# A minibinder against an AraC-type arabinose-binding domain

The binder covers a patch of strands and loops on its target, an AraC-type arabinose-binding/dimerisation domain-containing protein. Hydrophobic side chains and exposed backbone lie side by side on this surface, bordered by charged residues.

Target sequence: MALIIKKESALAIDKKGVAMRIYNNKDQYSGASVVYQETQKGHFEEFYHSKSHFIYYIIEGNGIWYIDEQAYDVSGGDLIIIPPNSKFYYKGALKQICIVSPSWEPESEHHVRDIDWS

Starting binder, 74 residues: MTTEEFIAITRELVKDDPVGLKKLEEFVKAYEEGDKEKLIDAFNELMFAIQDLVPKIFSSGKEVEEFKEYLKNQ

Predicted starting complex, target first:
């Protein structure tokens, strides 16, 4: 059966510099979690997920992704696919869709360090 | 819903969820210390961590936002 999730019903979270609208959880759909994200400066945390790929489609803006200690410039229209166990964080003013596949779960997300922007 | 009611409901839901329980205890600590900035941050961290359980506590994203405003205004 089709699942239609209105933006007003999404869970709105501000975390580590990123404003998120989390549309679904794994109980609703286990194949992927889909999150709209906006940030002015980036994600203030380096982390990895031990189970899922993180996929970012950049709607607009410019940023630098730091993935496994390597820097990648991105801009609107770009797609980023990060495999499990790759550590990453990013900087920039961005609007993006984040897709986590299979669907996000808390026990597989691992904090590495906070990012100091000063 | 009051903050104490929220805590009681959430505690029952996360009793067998170590990540959720840890985030709840951080929220409770912020509440007991009276630090509103930490309280909002801890709320966001908790809601993020227990995404699967949020529909059992709040009937909509609007209710989550209303409760967040309640927390800010205590």
């Amino acid at each position: 059966m089709a699942l239609i999730i209105k933006k007003e019903s999404a869970l709105a979270i501000d975390k580590k510099g990123v404003a998120m609208r989390i549309y679904n959880n794994k109980d609703q759909y286990s194949g992927a979690s889909v999150v709209y994200q906006e940030t002015q400066k980036g994600h203030f945390e380096e982390f990895y997920h031990s189970k899922s790929h993180f996929i970012y489609y950049i709607i607009e803006g410019n940023g630098i992704w730091y993935i496994d200690e390597q820097a990648y410039d991105v801009s609107g229209g770009d797609l980023i696919i990060i495999p499990p166990n790759s550590k990453f964080y990013y900087k920039g003013a961005l609007k993006q869709i984040c897709i986590v596949s299979p669907s996000w779960e808390p026990e597989s997300e691992h904090h590495v360090r906070d990012i100091d922007w000063s | 819903m009051t903050t104490e009611e929220f805590i009681a409901i959430t505690r029952e839901l996360v009793k067998d969820d170590p990540v959720g329980l840890k985030k709840l205890e951080e929220f409770v600590k912020a509440y007991e210390e009276g630090d509103k900035e930490k309280l909002i941050d801890a709320f966001n961290e908790l809601m993020f961590a227990i995404q699967d359980l949020v529909p059992k506590i709040f009937s909509s994203g609007k209710e989550v936002e209303e409760f967040k405003e309640y927390l800010k205004n205590q």

On the target, L11 through K15 run along a strand, M20 and I22 form a nonpolar surface with W104, and a loop carries N24 through D27. The starting binder meets this patch with its third, fourth and fifth helices.

Each round makes one swap in the reference, meaning the best design so far. The structures and binding effects are plausible, but all are computed and none is measured.

## Helix 5 and the middle of the interface

Round 1 swaps K to R at position 62, in the binder's fifth helix, and the computed result is essentially unaltered binding. Lysine only grazes the target's E8, and arginine does the same. Both are positively charged, but neither settles into a salt bridge with that glutamate. The starting design remains the reference.

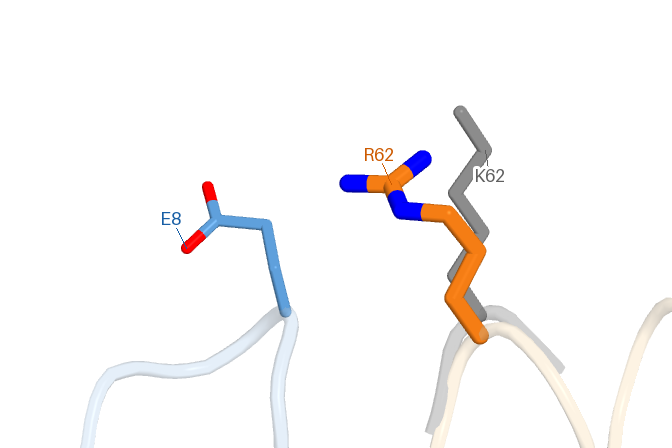
K to R at position 62 beside E8, with the old side chain gray, the new one orange and the target's residues blue. In every panel, a dashed line is a polar contact in that particular model; a bond that most other predictions lack is treated as absent in the text.

With F to L at position 48, in the third helix, the predicted affinity decreases. The phenylalanine rests against the target's K15, M20, I22 and W104, whereas the leucine variant cannot be placed on the target with confidence. Leucine is also hydrophobic, so the likely shortfall is the reach and flat face of an aromatic ring.

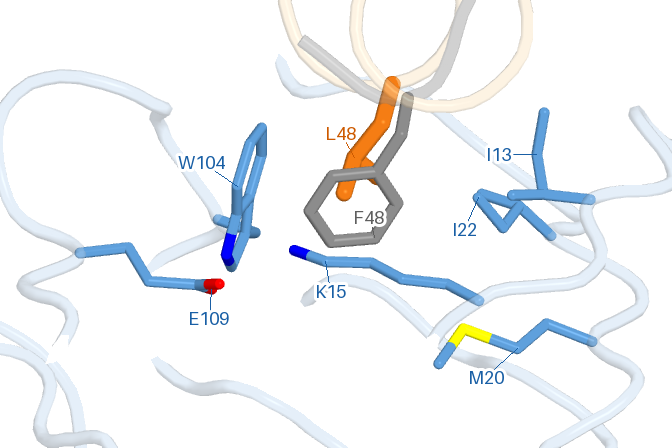
F to L at position 48, with the target's I13, K15, M20, I22, W104 and E109.

Changing Q to E at position 51, in the fourth helix, gives a binder expected to grip far less tightly. Glutamine lies against the target's I22 and W104 and makes a hydrogen bond to N25 that involves backbone. No reliable bound arrangement emerges for glutamate. It has nearly the same shape, but its charge is probably costly to shield from water beside nonpolar groups.

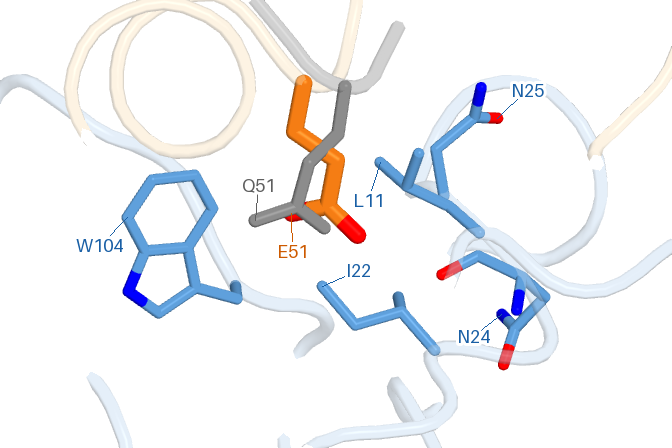
Q to E at position 51, among the target's L11, I22, N24, N25 and W104.

The variant with M to K at position 47 is modelled as a severely compromised binder. From the third helix, methionine leans on the target's L11; with lysine, the placement of the binder becomes uncertain. Both chains are long and flexible, which suggests that the charged tip is what suits this hydrophobic neighbor so poorly.

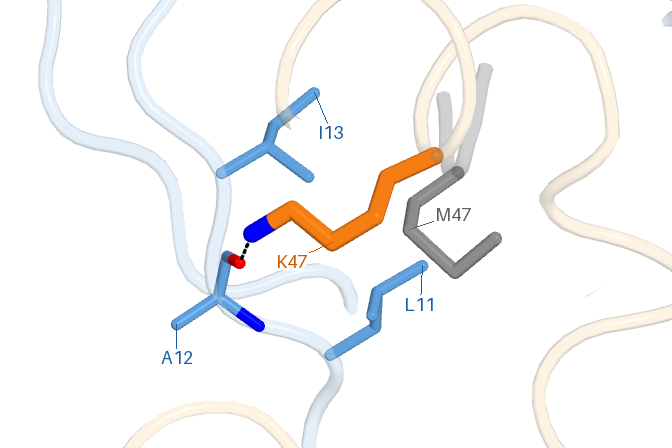
M to K at position 47, next to the target's L11, A12 and I13.

Under K to L at position 62, the predicted affinity hardly moves. Leucine brushes the target's E8 as lightly as lysine does. Since the positive charge can go without noticeable cost, this position appears to contribute little, and the reference keeps its lysine.

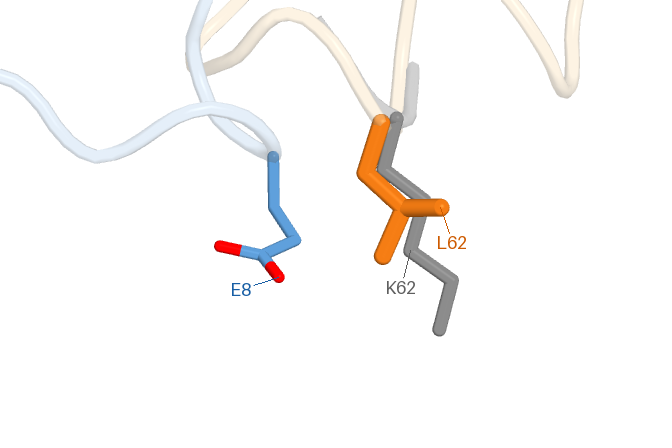
K to L at position 62, beside the target's E8.

Round 6 swaps F to Y at position 48, and binding is computed to be tighter. The ring keeps its contacts with the target's K15, M20, I22 and W104, extends them to I13 and E109, and now hydrogen bonds to W104 and E109. The binder's N44 also settles against the target's D14. Tyrosine seems to suit a nonpolar site with polar partners at its edge, offering a ring for the former and a hydroxyl for the latter. This variant becomes the reference.

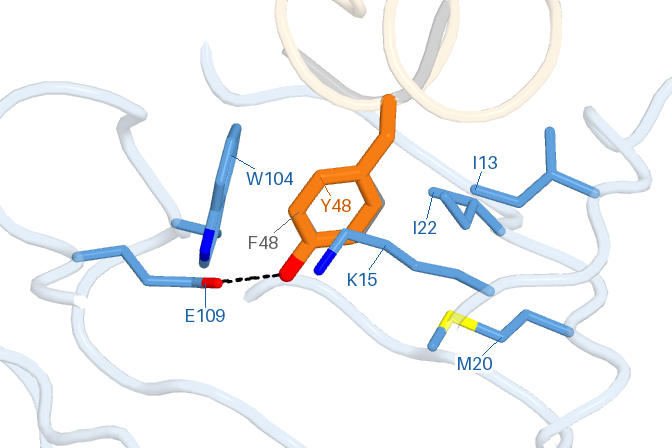
F to Y at position 48, with the target's I13, K15, M20, I22, W104 and E109.

## Around P106, W104 and the L11 strand

With V to I at position 19, in the binder's second helix, the predicted affinity increases. Valine scarcely reaches the target's P106, while isoleucine sits against both P106 and E107. Its extra carbon plausibly closes a small gap while keeping the branched shape. Elsewhere, a backbone-to-backbone hydrogen bond appears between the binder's G61 and the target's S9. The reference now carries I19 along with Y48.

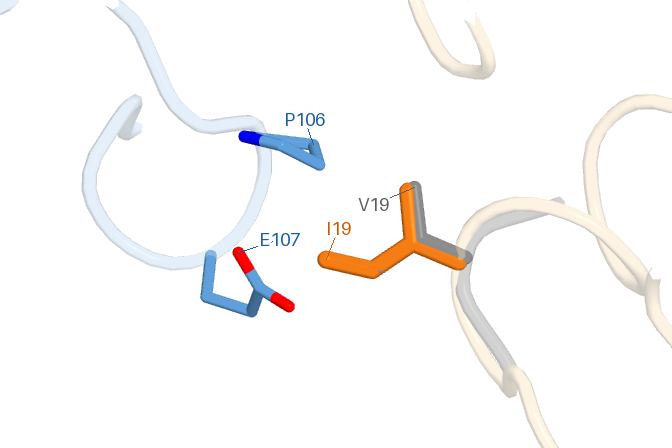
V to I at position 19, facing the target's P106 and E107.

Swapping E to W at position 65, in the fifth helix, leaves the modelled grip about as tight as before. Glutamate makes only glancing contact with the target's A12, and tryptophan finds no lasting partner. A large hydrophobic ring has little to offer unless there is a surface for it to cover, so the swap is set aside.

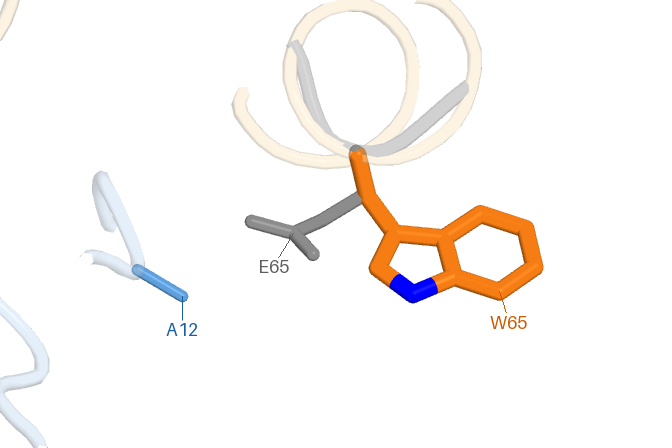
E to W at position 65, near the target's A12.

The variant with Y to A at position 48 is predicted to be a much poorer binder. Tyrosine's broad contact and its hydrogen bonds to the target's W104 and E109 give way to faint touches on I13, K15 and W104. The binder's G61 also loses its bond to the target's S9. A salt bridge from the binder's E45 to the target's K15 appears, but evidently cannot make up for the missing ring. As with leucine, a smaller side chain seems to leave this site underfilled.

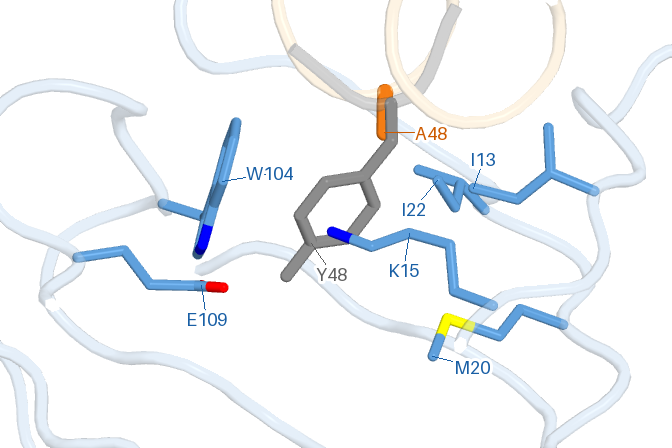
Y to A at position 48, with the target's I13, K15, M20, I22, W104 and E109.

Under Q to S at position 51, the computed affinity drops sharply. Serine only skims the target's L11, N25 and W104, giving up glutamine's close fit against I22 and W104 and the hydrogen bond to N25. The binder's G61 again loses its link to the target's S9. Being polar and neutral is apparently not enough here, as the side chain also needs length.

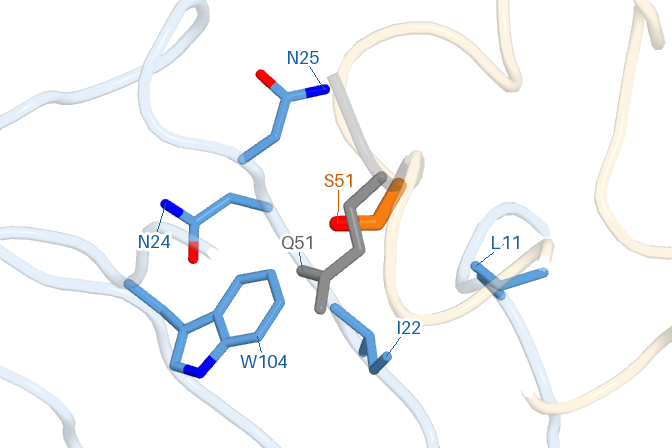
Q to S at position 51, among the target's L11, I22, N24, N25 and W104.

Round 11 swaps E to Y at position 65, with little change in computed binding. Like tryptophan, tyrosine gives up the light touch on the target's A12 and makes no persistent contact in its place. This position seems to lie outside the working interface, and the reference keeps its glutamate.

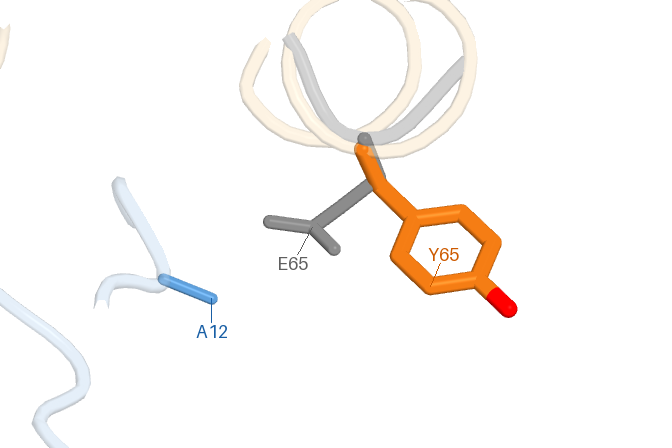
E to Y at position 65, near the target's A12.

With V to Q at position 64, also in the fifth helix, the predicted affinity decreases steeply. Valine nestles against the target's L11, while glutamine only brushes L11 and A12. The effects spread: the binder's M47 picks up the target's I13 and its Q51 picks up L11, but the hydrogen bonds from Q51 to the target's N25 and from G61 to the target's S9 disappear. A longer, polar side chain in place of a compact hydrophobic one probably shifts how the whole binder sits.

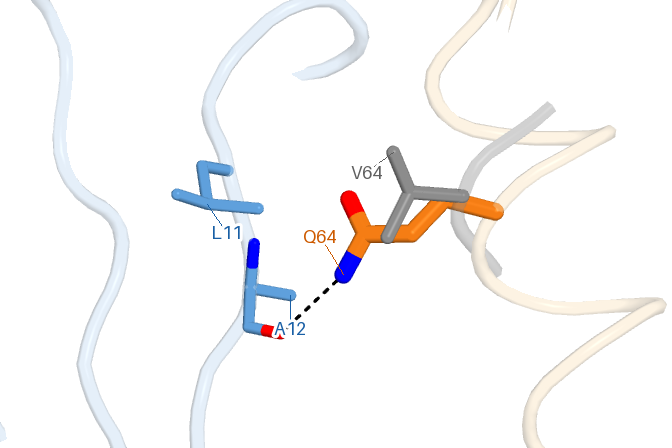
V to Q at position 64, beside the target's L11 and A12.

Changing I to M at position 19 gives a binder expected to hold the target less tightly. Isoleucine's contacts with the target's P106 and E107 vanish, and methionine forms no stable replacement. Taken with valine, this suggests that the spot needs both enough reach and a restrained shape, and methionine's flexible chain supplies only the reach.

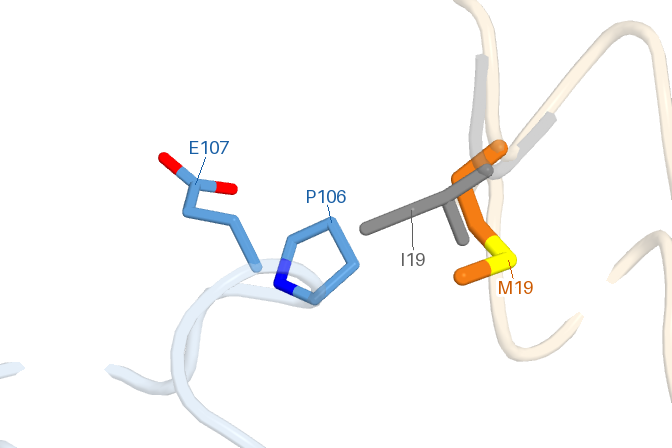
I to M at position 19, facing the target's P106 and E107.

## Helices 3 and 4, from L11 to the N25 loop

The variant with A to L at position 49, in the third helix, is modelled as a weaker binder. Leucine touches the target's W104 and P106 as lightly as alanine does, so the cost seems to arise nearby. The binder's I19 comes off the target's P106 and E107, and its D52 comes off N25, although its E45 gains a salt bridge to the target's K15. The added bulk may keep neighboring residues from seating properly.

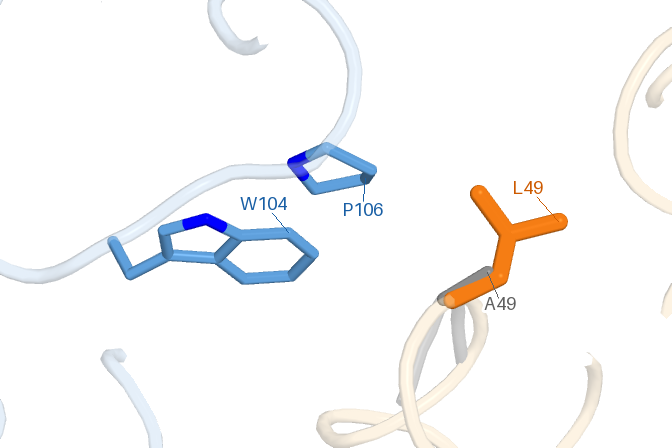
A to L at position 49, near the target's W104 and P106.

Under M to E at position 47, the predicted affinity falls a long way. Glutamate lies against the target's I13 instead of L11. The binder's Q51 and G61 lose their hydrogen bonds to the target's N25 and S9, and the salt bridge gained between the binder's E45 and the target's K15 does not compensate. Together with lysine, this suggests that neither sign of charge suits the surface around L11.

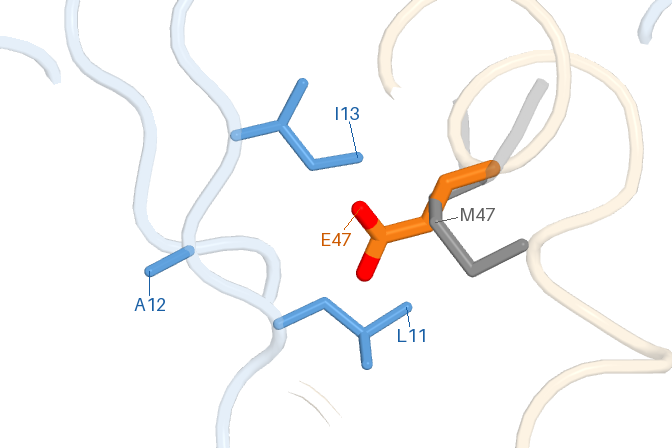
M to E at position 47, next to the target's L11, A12 and I13.

Round 16 swaps A to E at position 49, and the computed binding is weaker. The marginal contact with the target's W104 and P106 is unchanged, but the binder's I19 again parts from the target's P106 and E107. Because a charged and a hydrophobic replacement share this effect, size is the likelier cause.

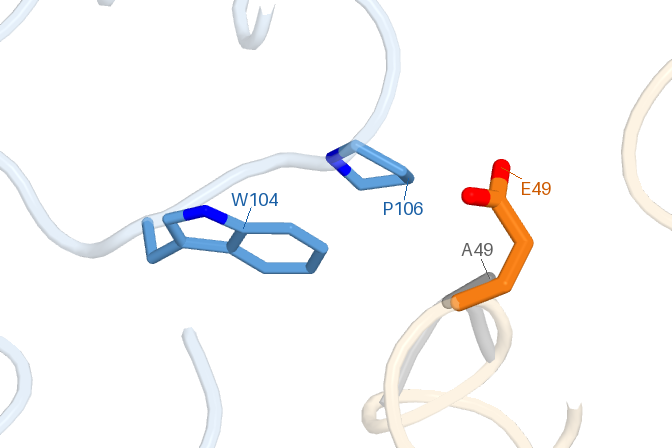
A to E at position 49, near the target's W104 and P106.

With M to Y at position 47, the predicted affinity decreases greatly. Methionine's fit against the target's L11 gives way to a complex with no dependable arrangement, so there are no new contacts to explain the loss. Tyrosine is uncharged, but it is bulky and rigid and has a polar tip. All the swaps here are consistent with a need for a slim, pliable, nonpolar chain.

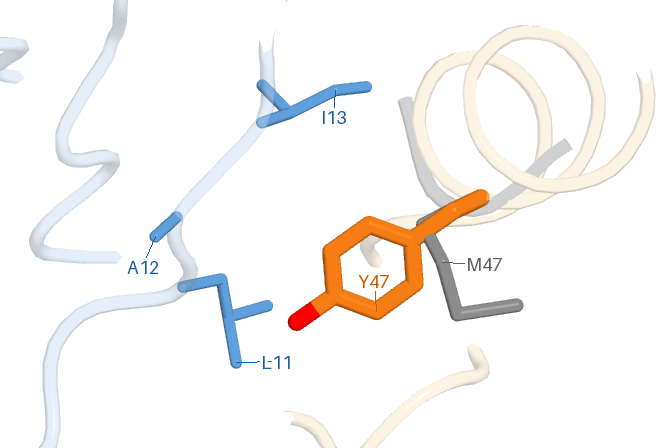
M to Y at position 47, next to the target's L11, A12 and I13.

Swapping D to T at position 52, in the fourth helix, gives a binder expected to grip more tightly. In the reference, aspartate lies against the target's N25 and D27, which puts its negative charge close to that of D27. Threonine keeps the same contacts without the charge, so relief of repulsion is the likely benefit. T52 joins I19 and Y48 in the reference.

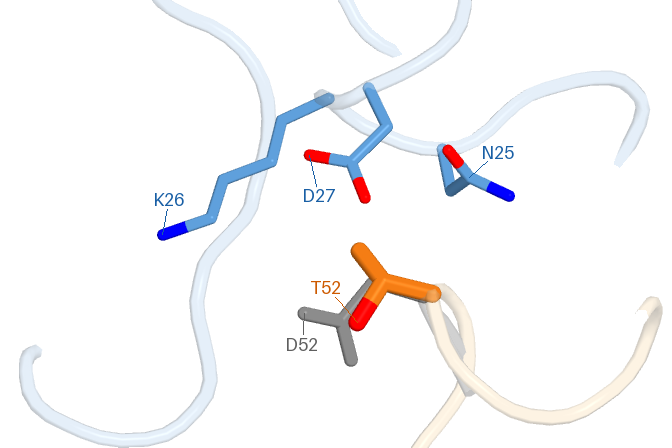
D to T at position 52, beside the target's N25, K26 and D27.

The variant with Q to L at position 51 is predicted to be a poorer binder. Leucine lies against the target's I22, N25 and W104, but the hydrogen bond to N25 is gone. The loss is milder than those seen with glutamate or serine, which suggests that neutral bulk does part of the job and that glutamine's polar amide helps complete the fit. The reference keeps Q51.

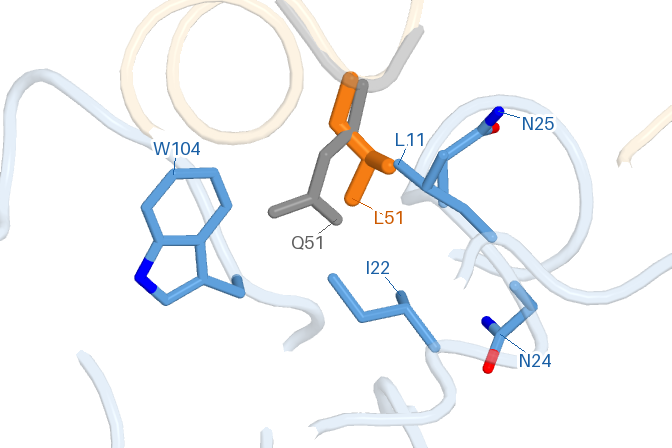
Q to L at position 51, among the target's L11, I22, N24, N25 and W104.

## The whole interface

The best design overall combines F to Y at position 48, V to I at position 19 and D to T at position 52. It is predicted to bind far better than the starting design, and its interface is modelled with confidence.

Final binder: MTTEEFIAITRELVKDDPIGLKKLEEFVKAYEEGDKEKLIDAFNELMYAIQTLVPKIFSSGKEVEEFKEYLKNQ

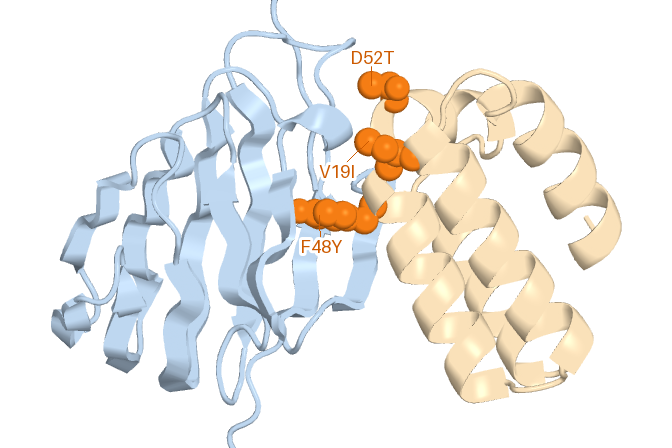
The final complex, with the target pale blue, the binder pale orange and the side chains that differ from the start shown as orange spheres.

At the center of the interface, the predictions favor an aromatic ring at binder position 48. The preferred residue is tyrosine, which in the final model covers the target's I13, K15, M20, I22 and W104 and hydrogen bonds to E109. Beside it, position 51 does best with glutamine, which is neutral, long enough to reach the target's I22 and W104, and compatible with the hydrogen bond to N25.

Around the target's L11, the predictions favor nonpolar side chains of modest width: methionine at 47 and valine at 64, joined in the final model by the binder's V54. The binder's N44 and K68 hydrogen bond to the target's backbone at D14 and A12, though no swap tests their importance. At the edges, the preferences are isoleucine at 19 against the target's P106 and E107, a small alanine at 49, and uncharged threonine at 52 beside the target's D27.

The changes to avoid, on these predictions, are shrinking 48 or 51, placing charge at 47 or 51, putting a bulky ring at 47 or a long polar chain at 64, enlarging 49, and using a flexible chain at 19. Positions 62 and 65 tolerate the swaps tried but gain nothing from them.